The target is a nuclease.

Target sequence: MTAPVVAPAFTYRAQVVRWVDGDTVDLRVDLGFYASSEQRCRLLFVDTPERGQPGQHEATAFSTGYAPPGTPVVIRSEKGADKYGRFLVELMSPTADRTVNVALIEAGLAKPYFGGKKES

Starting antibody Fv, with the heavy and light chains each numbered sequentially: VH: EVKLVESGGGLVQPGGSLRLACATSGFTFSDYGMSWVRQPPGKALEWLGFISDDDDEVTTEYSASVKGRFTISRDNSQSSLYLQMNTLRAEDSATYYCARDKERNENFLEYWGQGTLVTVSA VL: DIVMTQSPSSLAVSAGEKVTMNCKSSQSLLFERYKLNYLAWYQQKPGQSPKLLIYWAKYRESGVPDRFTGSGSGTDFALTISSVQAEDLAVYYCKQVEKGPTFGGGTKLEIK

Co-folded model of the target and the binder:
Amino acid sequence: MTAPVVAPAFTYRAQVVRWVDGDTVDLRVDLGFYASSEQRCRLLFVDTPERGQPGQHEATAFSTGYAPPGTPVVIRSEKGADKYGRFLVELMSPTADRTVNVALIEAGLAKPYFGGKKES
Amino acid sequence: EVKLVESGGGLVQPGGSLRLACATSGFTFSDYGMSWVRQPPGKALEWLGFISDDDDEVTTEYSASVKGRFTISRDNSQSSLYLQMNTLRAEDSATYYCARDKERNENFLEYWGQGTLVTVSA
Amino acid sequence: DIVMTQSPSSLAVSAGEKVTMNCKSSQSLLFERYKLNYLAWYQQKPGQSPKLLIYWAKYRESGVPDRFTGSGSGTDFALTISSVQAEDLAVYYCKQVEKGPTFGGGTKLEIK
């Protein structure tokens, strides 16, 4: 009997450093092997209002309340950085019942934005 | 102002070939996936195929009705989309539209051209 | 292929009336994780190209009046016009975008 090969997972422990806006967050990402990296990440699949647009402050406040600075979180980034060097993540607080990505859409504070890359 | 303009339609005999073009302006063409959609006179819309942006690898997808006969291509340097139609049949007679995705490759077709008429008739 | 079935095939109403037209898919269009559905609605007025009205089953495209509402989930979807106006004379198409996009057969709305 041969055990199956475990598929690669792009899931990392991280800590929130600060929210830049509703869909952009600075994270300290634990890479394992005593390595960590600070990265400016963007929430995958959501688009929050731009600066100066209605709802910008509400979206930022929501994300900050979901996971304040210092909060340990789990992130998933299926493909790493995009062509423009941006890391796209789904972010989950260990005390939440859904990702901040889903929570923002459910709260009406973000519109869905998949950037043309569909989940299969 | 996003603009899509189809051209190359006309009268062609069964078994013939025709190449349609879609000239685009008002957006960064290479950032968006594009589709071809047709509509026979008085009938429903039919999606024909899709070509992805070039953000990763350019890919294409076709409906079963045209796969193997039609080829979608793009020339990002000229901001143009093409449809090569081979082995044309009477049922291919329709107005052909090009359309741009709202969110690159999601196939929520936000902008449409005016269409070009293709008539396949003996 | 995912088959999209629209009903009714046509209807006529007076201006100001509420109308609902239906769209059924042969399999679920629900993206469970985000509770979003792979469905769009398009409007095609006589002699014109189609226009996107609704994406993700319920989000109005920019410039679409508030009287248009998309609803439903899974296999059953509806487009509702709360107070029909003369300019709403059109054929309305639903379209799935989950795999191999397919349109429904359309619902023709006439104003009597």
């Amino acid at each position: 009997m041969t055990a199956p090969v475990v598929a690669p997972a792009f899931t990392y422990r991280a800590q929130v450093v600060r929210w830049v806006d509703g869909d952009t967050v600075d994270l300290r990402v634990d890479l394992g092997f005593y390595a960590s990296s600070e990265q400016r990440c963007r929430l995958l699949f959501v688009d929050t209002p731009e600066r100066g647009q209605p709802g910008q402050h509400e979206a930022t406040a929501f994300s900050t309340g979901y996971a304040p600075p210092g909060t340990p979180v789990v992130i998933r980034s299926e493909k790493g950085a995009d062509k423009y060097g941006r890391f796209l993540v789904e972010l989950m607080s260990p005390t939440a019942d859904r990702t901040v990505n889903v929570a923002l859409i459910e709260a009406g504070l973000a519109k869905p934005y998949f950037g043309g890359k569909k989940e299969s | 102002e996003v603009k899509l303009v189809e051209s190359g339609g006309g009268l062609v005999q069964p078994g013939g070939s025709l190449r349609l073009a879609c000239a685009t302006s008002g957006f960064t063409f290479s950032d968006y996936g594009m589709s071809w959609v047709r509509q026979p006179p008085g009938k429903a819309l039919e999606w024909l195929g899709f070509i992805s942006d070039d953000d990763d690898e350019v890919t294409t997808e076709y409906s079963a009705s045209v796969k193997g006969r039609f080829t979608i291509s793009r020339d990002n340097s000229q901001s143009s989309l093409y449809l090569q139609m081979n082995t044309l049949r009477a049922e291919d007679s329709a107005t052909y539209y090009c359309a741009r995705d709202k969110e690159r490759n999601e196939n929520f077709l936000e902008y449409w051209g005016q269409g070009t008429l293709v008539t396949v008739s003996a | 292929d995912i088959v999209m079935t629209q009903s009714p095939s046509s209807l006529a109403v007076s201006a100001g009336e509420k109308v609902t037209m239906n769209c059924k898919s042969s399999q679920s269009l629900l993206f469970e994780r985000y509770k979003l559905n792979y469905l769009a609605w398009y409007q095609q007025k006589p002699g014109q190209s189609p226009k996107l009205l609704i994406y993700w089953a319920k989000y109005r495209e920019s410039g679409v009046p508030d009287r248009f509402t998309g609803s439903g989930s899974g296999t059953d979807f509806a487009l509702t016009i709360s107070s029909v106006q003369a300019e709403d004379l059109a054929v309305y198409y639903c379209k799935q975008v989950e795999k191999g996009p397919t349109f429904g057969g359309g619902t023709k709305l006439e104003i009597k």

All structures and effects described here come from computation, and none has been measured in an experiment.

## Candidate 1: heavy D56R + N105P

The predicted effect of heavy D56R + N105P is negative. The first substitution reverses a charge in CDR-H2, and the second puts proline in CDR-H3, restricting the backbone and removing an amide hydrogen. Neither the starting design nor this candidate settles into a reliable pose, so there are no contacts to explain the result. The starting sequence remains the working design.

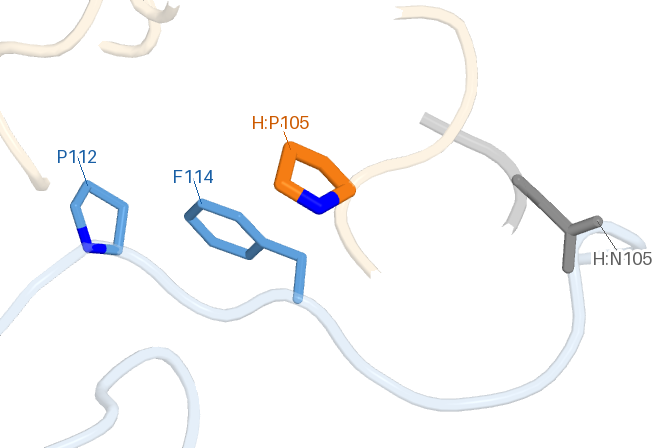
Heavy N105P near target P112 and F114, with the old binder laid onto the new pose, the old side chain in gray, the new one in orange and target residues in blue. Each close-up shows one of several predicted models, with close polar atoms joined by dashes; the description keeps to bonds found in a majority of the models.

## Candidate 2: heavy R104G

Heavy R104G, in CDR-H3, has a positive predicted effect. With arginine here, the model could not place the antibody with confidence. With glycine it can, and the backbone of heavy G104 hydrogen bonds to the backbone of target F114 and G115.

Such bonds need two main chains to come close at the right angle. Glycine has no side chain and can adopt conformations that are difficult for other residues, which probably lets CDR-H3 lie against this target loop. The candidate becomes the working design.

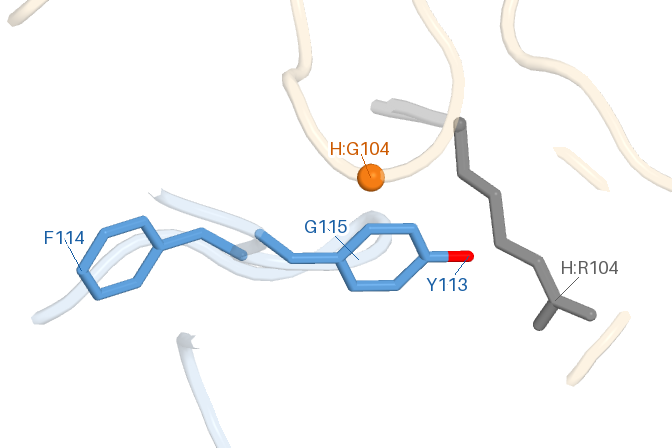
Heavy R104G beside target Y113, F114 and G115, with the old binder laid onto the new pose.

## Candidate 3: light R33F + V97I

For light R33F + V97I, the predicted effect is strongly negative. In the working design, light R33 in CDR-L1 forms salt bridges with target E90 and E119, while light V97 in CDR-L3 has no consistent contact. The candidate has no dependable pose.

Phenylalanine puts a bulky nonpolar ring near acidic groups, and the extra carbon of isoleucine could disturb the antibody's own packing. Since both changed together, the loss cannot be assigned to either, or to the missing salt bridges. Neither substitution is kept.

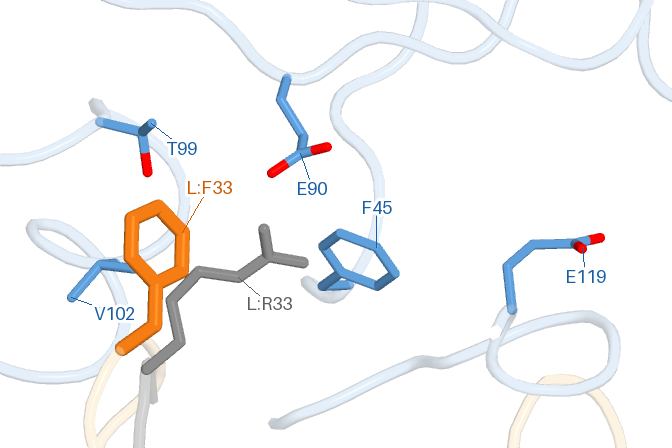
Light R33F with target F45, E90, T99, V102 and E119.

## Candidate 4: heavy D56K + N107Q

Heavy D56K + N107Q comes out neutral in the prediction. Heavy D56 forms a salt bridge with target K79, and the lysine that replaces it pairs with target E78 instead. Because the target offers opposite charges side by side, either sign can find a partner, which may be why little changes. Heavy position 107, in CDR-H3, makes no lasting contact as asparagine or glutamine. The working design stays as it is.

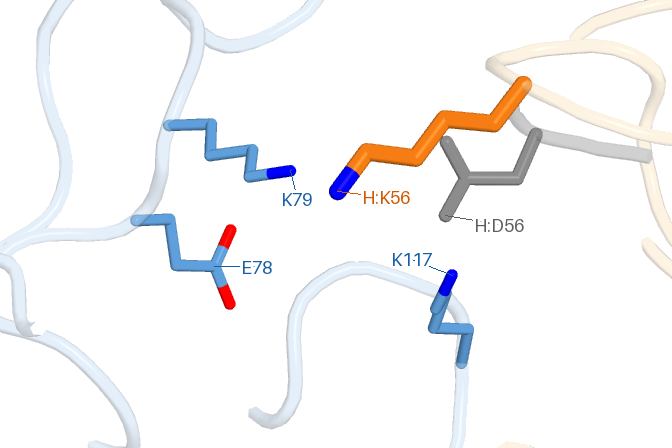
Heavy D56K with target E78, K79 and K117.

## Candidate 5: heavy D31A

Heavy D31A makes no appreciable difference to the prediction. The aspartate, in CDR-H1, forms a salt bridge with target K83, whereas alanine has no stable contact with the target. The bridge therefore seems to contribute little. This is common for surface ion pairs, whose attraction is largely offset by the cost of pulling both charges away from water. The working design keeps heavy D31.

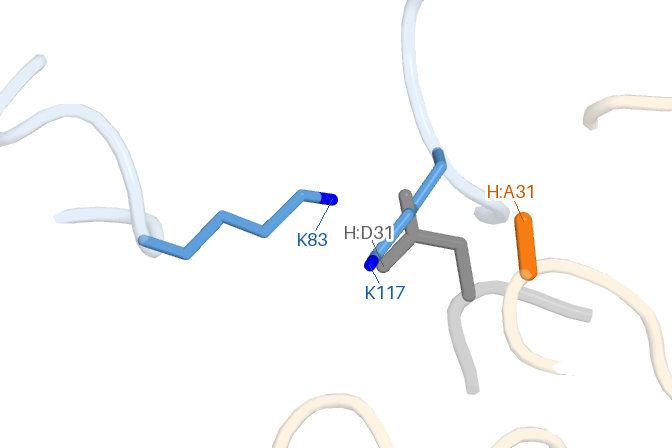
Heavy D31A with target K83 and K117.

## Candidate 6: heavy D55E

With heavy D55E, the predicted effect is again neutral. This CDR-H2 substitution keeps the negative charge and lengthens the side chain by one carbon. The aspartate's salt bridge to target K79 gives way to a glutamate resting against target K83. Together with the two preceding candidates, this suggests that the charged contacts of CDR-H1 and CDR-H2 are easily exchanged. The substitution is not carried forward.

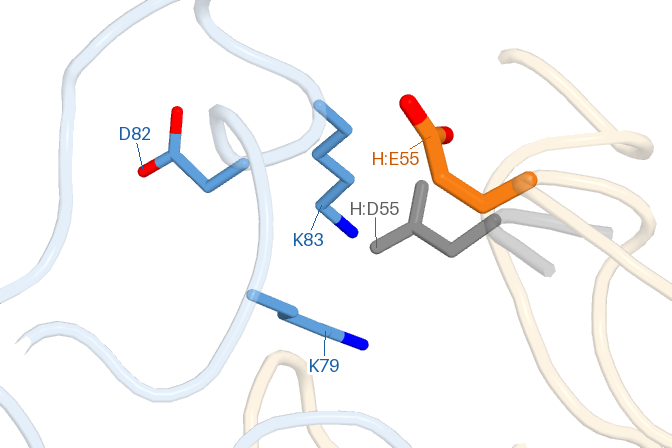
Heavy D55E with target K79, D82 and K83.

## Candidate 7: heavy E106T + light F31L

Combining heavy E106T + light F31L has a large negative predicted effect. Beforehand, heavy E106 in CDR-H3 lies against target G116, and light F31 in CDR-L1 packs against target F114 and E119. Afterward, the antibody can no longer be placed reliably.

Leucine is hydrophobic but lacks the broad, flat face that phenylalanine offers to another aromatic ring. Threonine branches close to the backbone and may reshape CDR-H3 near heavy G104. Either could be responsible, and the working design takes neither.

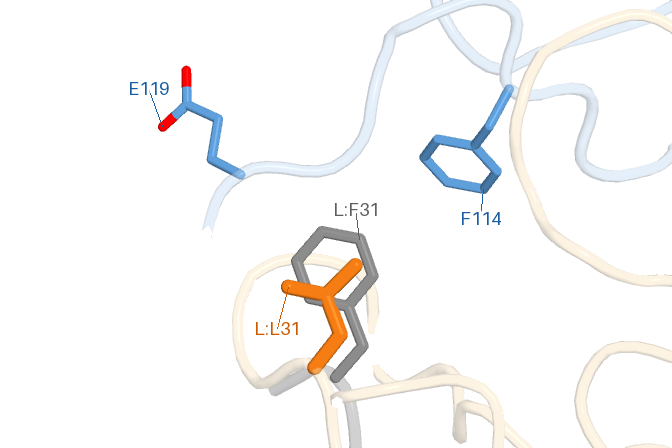
Light F31L with target F114 and E119.

## Candidate 8: heavy G104L + light Y34I

Heavy G104L + light Y34I is strongly negative in its predicted effect. Heavy G104 had supplied the backbone hydrogen bonds to target F114 and G115. Light Y34, in CDR-L1, had nestled against target F45, N101, V102 and F114 while hydrogen bonding to target E90 on a strand. No convincing pose remains.

Leucine adds bulk where the main chains meet, and isoleucine has neither the reach nor the hydroxyl of tyrosine. Both are plausible causes, and this pair cannot separate them. The working design is unchanged.

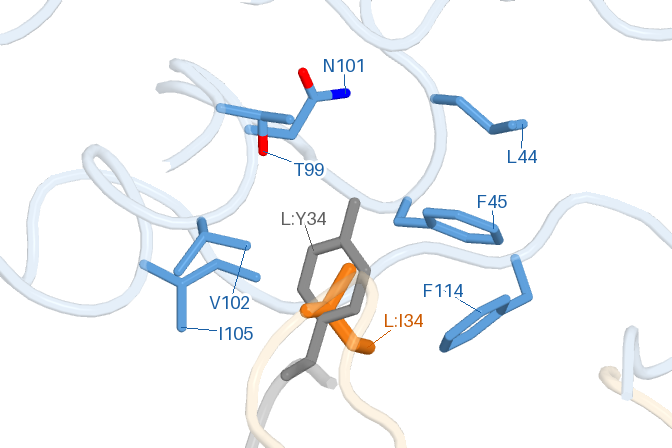
Light Y34I among target L44, F45, T99, N101, V102, I105 and F114.

## Candidate 9: heavy N107T + light Y34F

The prediction for heavy N107T + light Y34F is also strongly negative. Heavy N107 had no regular target contact to lose. Phenylalanine at light 34 preserves the ring but removes the hydroxyl that bonds to target E90, and the pose becomes too uncertain to read.

The hydroxyl is a reasonable suspect, since a partly buried carboxylate benefits from a hydrogen bond donor. However, threonine might alter CDR-H3 without touching the target, so the case is unproven. Both substitutions are dropped.

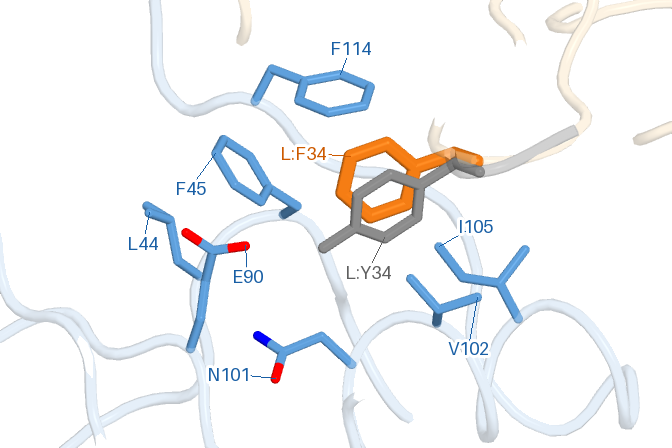
Light Y34F among target L44, F45, E90, N101, V102, I105 and F114.

## Candidate 10: light R33E

Light R33E yields a positive predicted effect. The arginine's salt bridges to target E90 and E119 disappear, and the new glutamate sits close to the like charge of target E90. Light F31 also loses its contact with target E119.

These contacts do not explain the gain, since each change looks unfavorable. They do show that the salt bridges are dispensable in the model, so their loss alone is unlikely to account for candidate 3. Light R33E joins heavy R104G in the working design.

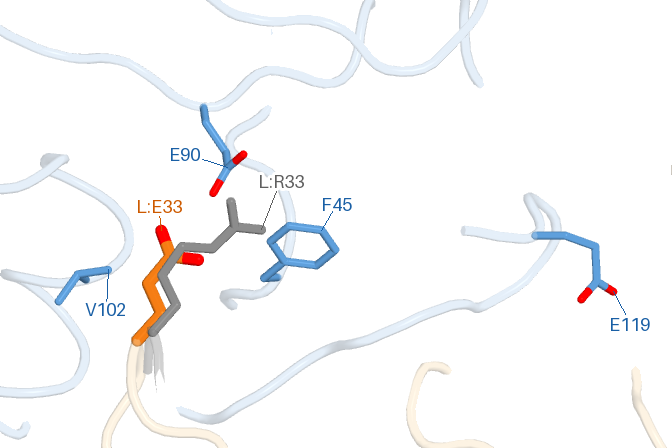
Light R33E with target F45, E90, V102 and E119.

## Candidate 11: heavy G104Q

On its own, heavy G104Q has a negative predicted effect. In the current working design, heavy G104 makes a backbone hydrogen bond with target F114. Glutamine only grazes target G115 and G116, and the pose shifts. Heavy E103 loses its hydrogen bond to target Y113, and heavy N105 loses its bond to the backbone of target P112.

This candidate isolates heavy position 104. Both arginine and glutamine fare worse than glycine, which supports the inference that a side chain hinders the close approach to the target loop. The glycine stays.

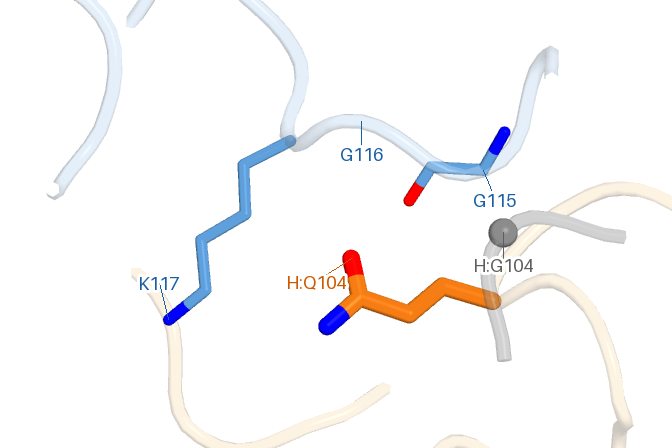
Heavy G104Q near target G115, G116 and K117, with the old binder laid onto the new pose.

## Candidate 12: light Y59F

The predicted effect of light Y59F, in CDR-L2, is neutral. Tyrosine rests on target P112, and phenylalanine lies against both target K111 and P112. Aromatic faces fit well against proline rings and the hydrocarbon part of lysine, so the ring appears to be sufficient here. Unlike light Y34, this tyrosine has no hydrogen bond to the target to give up. The working design retains light Y59.

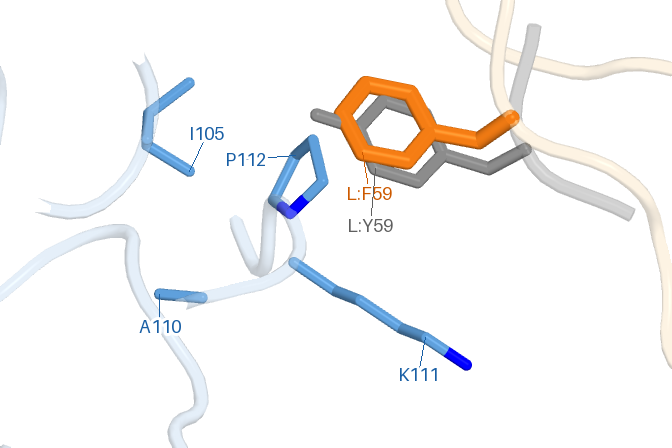
Light Y59F with target I105, A110, K111 and P112.

## Candidate 13: heavy S52P

Heavy S52P leaves the prediction about where it was. Neither serine nor proline at this CDR-H2 position makes a persistent contact with the target. The loop apparently tolerates the backbone restriction but gains nothing from it, and the substitution is not adopted.

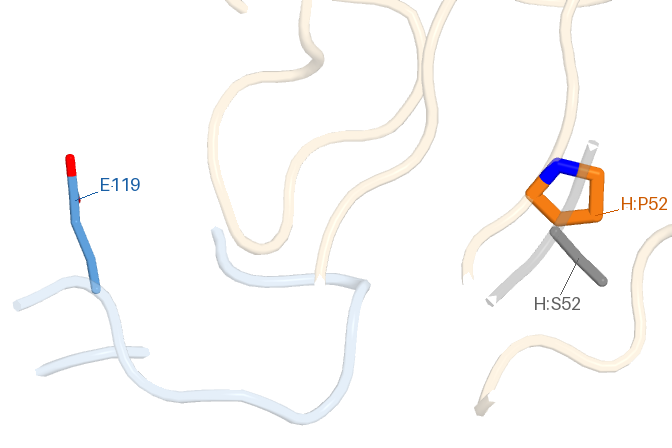
Heavy S52P with target E119.

## Candidate 14: heavy E106P + light K35P

For heavy E106P + light K35P, the predicted effect is large and positive. Heavy E106 has no steady contact in the current working design, and its replacement just brushes target F114. Light K35, in CDR-L1, only skims target E106, whereas light P35 packs against target I105 and E106 on a helix. Light F31 gains contact with target F45. Meanwhile, the hydrogen bonds from heavy E103 to target Y113 and from heavy N105 to the target P112 backbone are lost.

Proline offers a compact nonpolar surface suited to target I105, and it may also hold each loop in a useful shape. Better packing seems to outweigh the lost bonds, although neither proline can be credited separately. Both enter the working design.

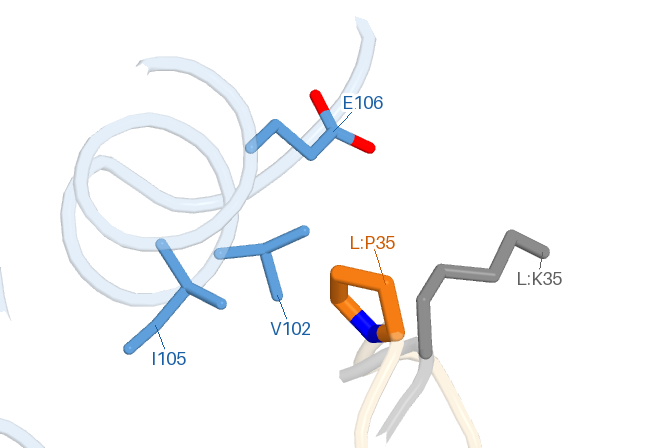
Light K35P with target V102, I105 and E106.

## Candidate 15: heavy G104I + light Y34R

Heavy G104I + light Y34R produces a strongly negative predicted effect. In the working design, heavy G104 bonds to the backbone of target F114 and G115, and light Y34 packs against target F45, N101 and V102 while bonding to target E90. The candidate has no trustworthy pose.

Arginine could in principle pair with target E90, but it would bring a charge into a largely nonpolar site. Isoleucine severely limits the backbone freedom that glycine allowed. Their separate effects are unknown, and neither is kept.

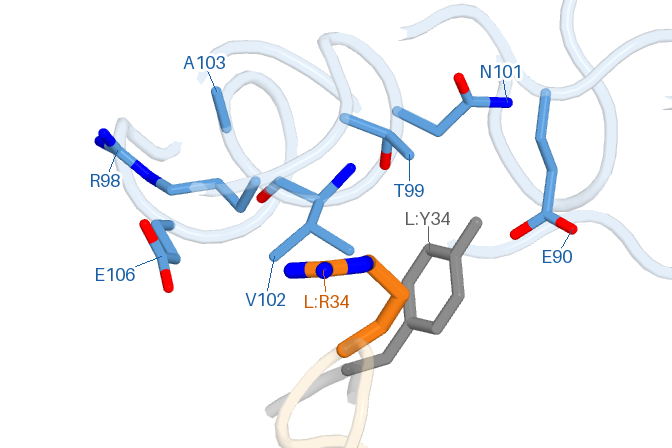
Light Y34R near target E90, R98, T99, N101, V102, A103 and E106, with the variant laid onto the earlier design's pose.

## Candidate 16: heavy G104M + light Y34L

With heavy G104M + light Y34L, the predicted effect is negative by a wide margin. The same glycine and tyrosine contacts are at stake, and again no reliable pose emerges. Methionine is flexible but still needs room, while leucine keeps some hydrophobic character but cannot hydrogen bond to target E90. As heavy G104Q was unfavorable alone, the glycine's replacement could explain part of this result. The working design stands.

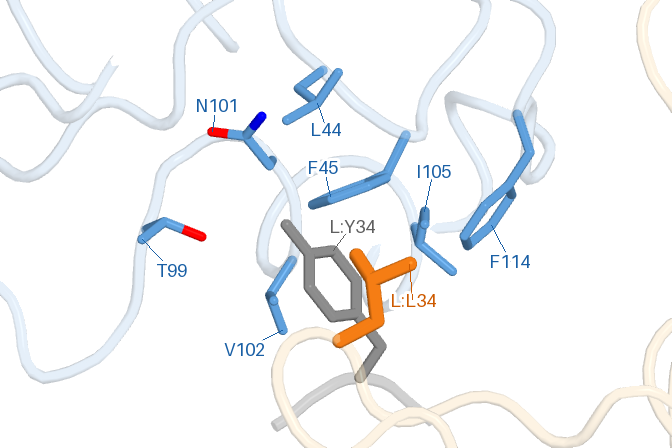
Light Y34L among target L44, F45, T99, N101, V102, I105 and F114.

## The resulting design

The best design is candidate 14, which carries heavy R104G + E106P and light R33E + K35P. It fares far better than the start in the prediction, and its modelled interface is moderately confident.

Final sequence: VH: EVKLVESGGGLVQPGGSLRLACATSGFTFSDYGMSWVRQPPGKALEWLGFISDDDDEVTTEYSASVKGRFTISRDNSQSSLYLQMNTLRAEDSATYYCARDKEGNPNFLEYWGQGTLVTVSA VL: DIVMTQSPSSLAVSAGEKVTMNCKSSQSLLFEEYPLNYLAWYQQKPGQSPKLLIYWAKYRESGVPDRFTGSGSGTDFALTISSVQAEDLAVYYCKQVEKGPTFGGGTKLEIK

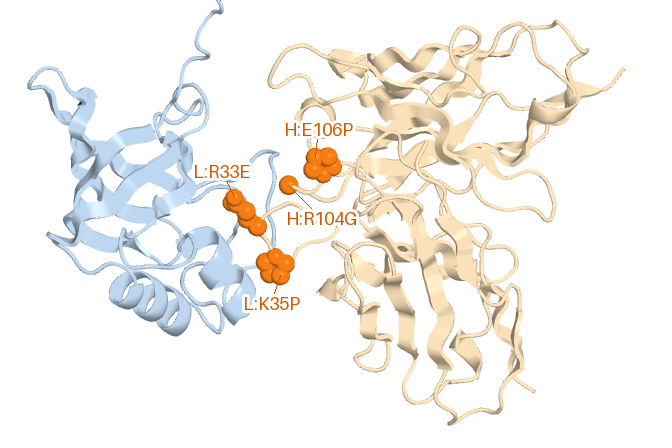
The whole final complex, with the target in pale blue, the binder in pale orange and the side chains that differ from the start as orange spheres.

## What the target wants from a binder

The predictions favor a binder that meets the target loop from K111 to G115 and covers the neighboring surface around target F45, N101, V102 and I105. The clearest preference is for glycine at heavy 104, whose backbone bonds to target F114 and G115. Beside it, heavy E103 packs against target Y113.

The light chain supplies most of the nonpolar contact. Light F31 meets target F45 and F114, light L36 meets target I105, P112 and F114, and light W56 meets target P112 and F114, though the last two were never varied. At light 59, either tyrosine or phenylalanine suits target P112. Light 34 appears to need tyrosine, with its ring against target F45, N101 and V102 and its hydroxyl bonded to target E90, although it was only changed alongside other substitutions. Prolines at light 35 and heavy 106 are favored as a pair, and glutamate is favored over arginine at light 33 for reasons the contacts do not reveal.

The predictions argue against adding a side chain at heavy 104 and, less directly, against replacing light F31 or Y34. They also give little reason to design around salt bridges, since those at heavy 31, 55 and 56 and light 33 could be lost or exchanged without a predicted penalty.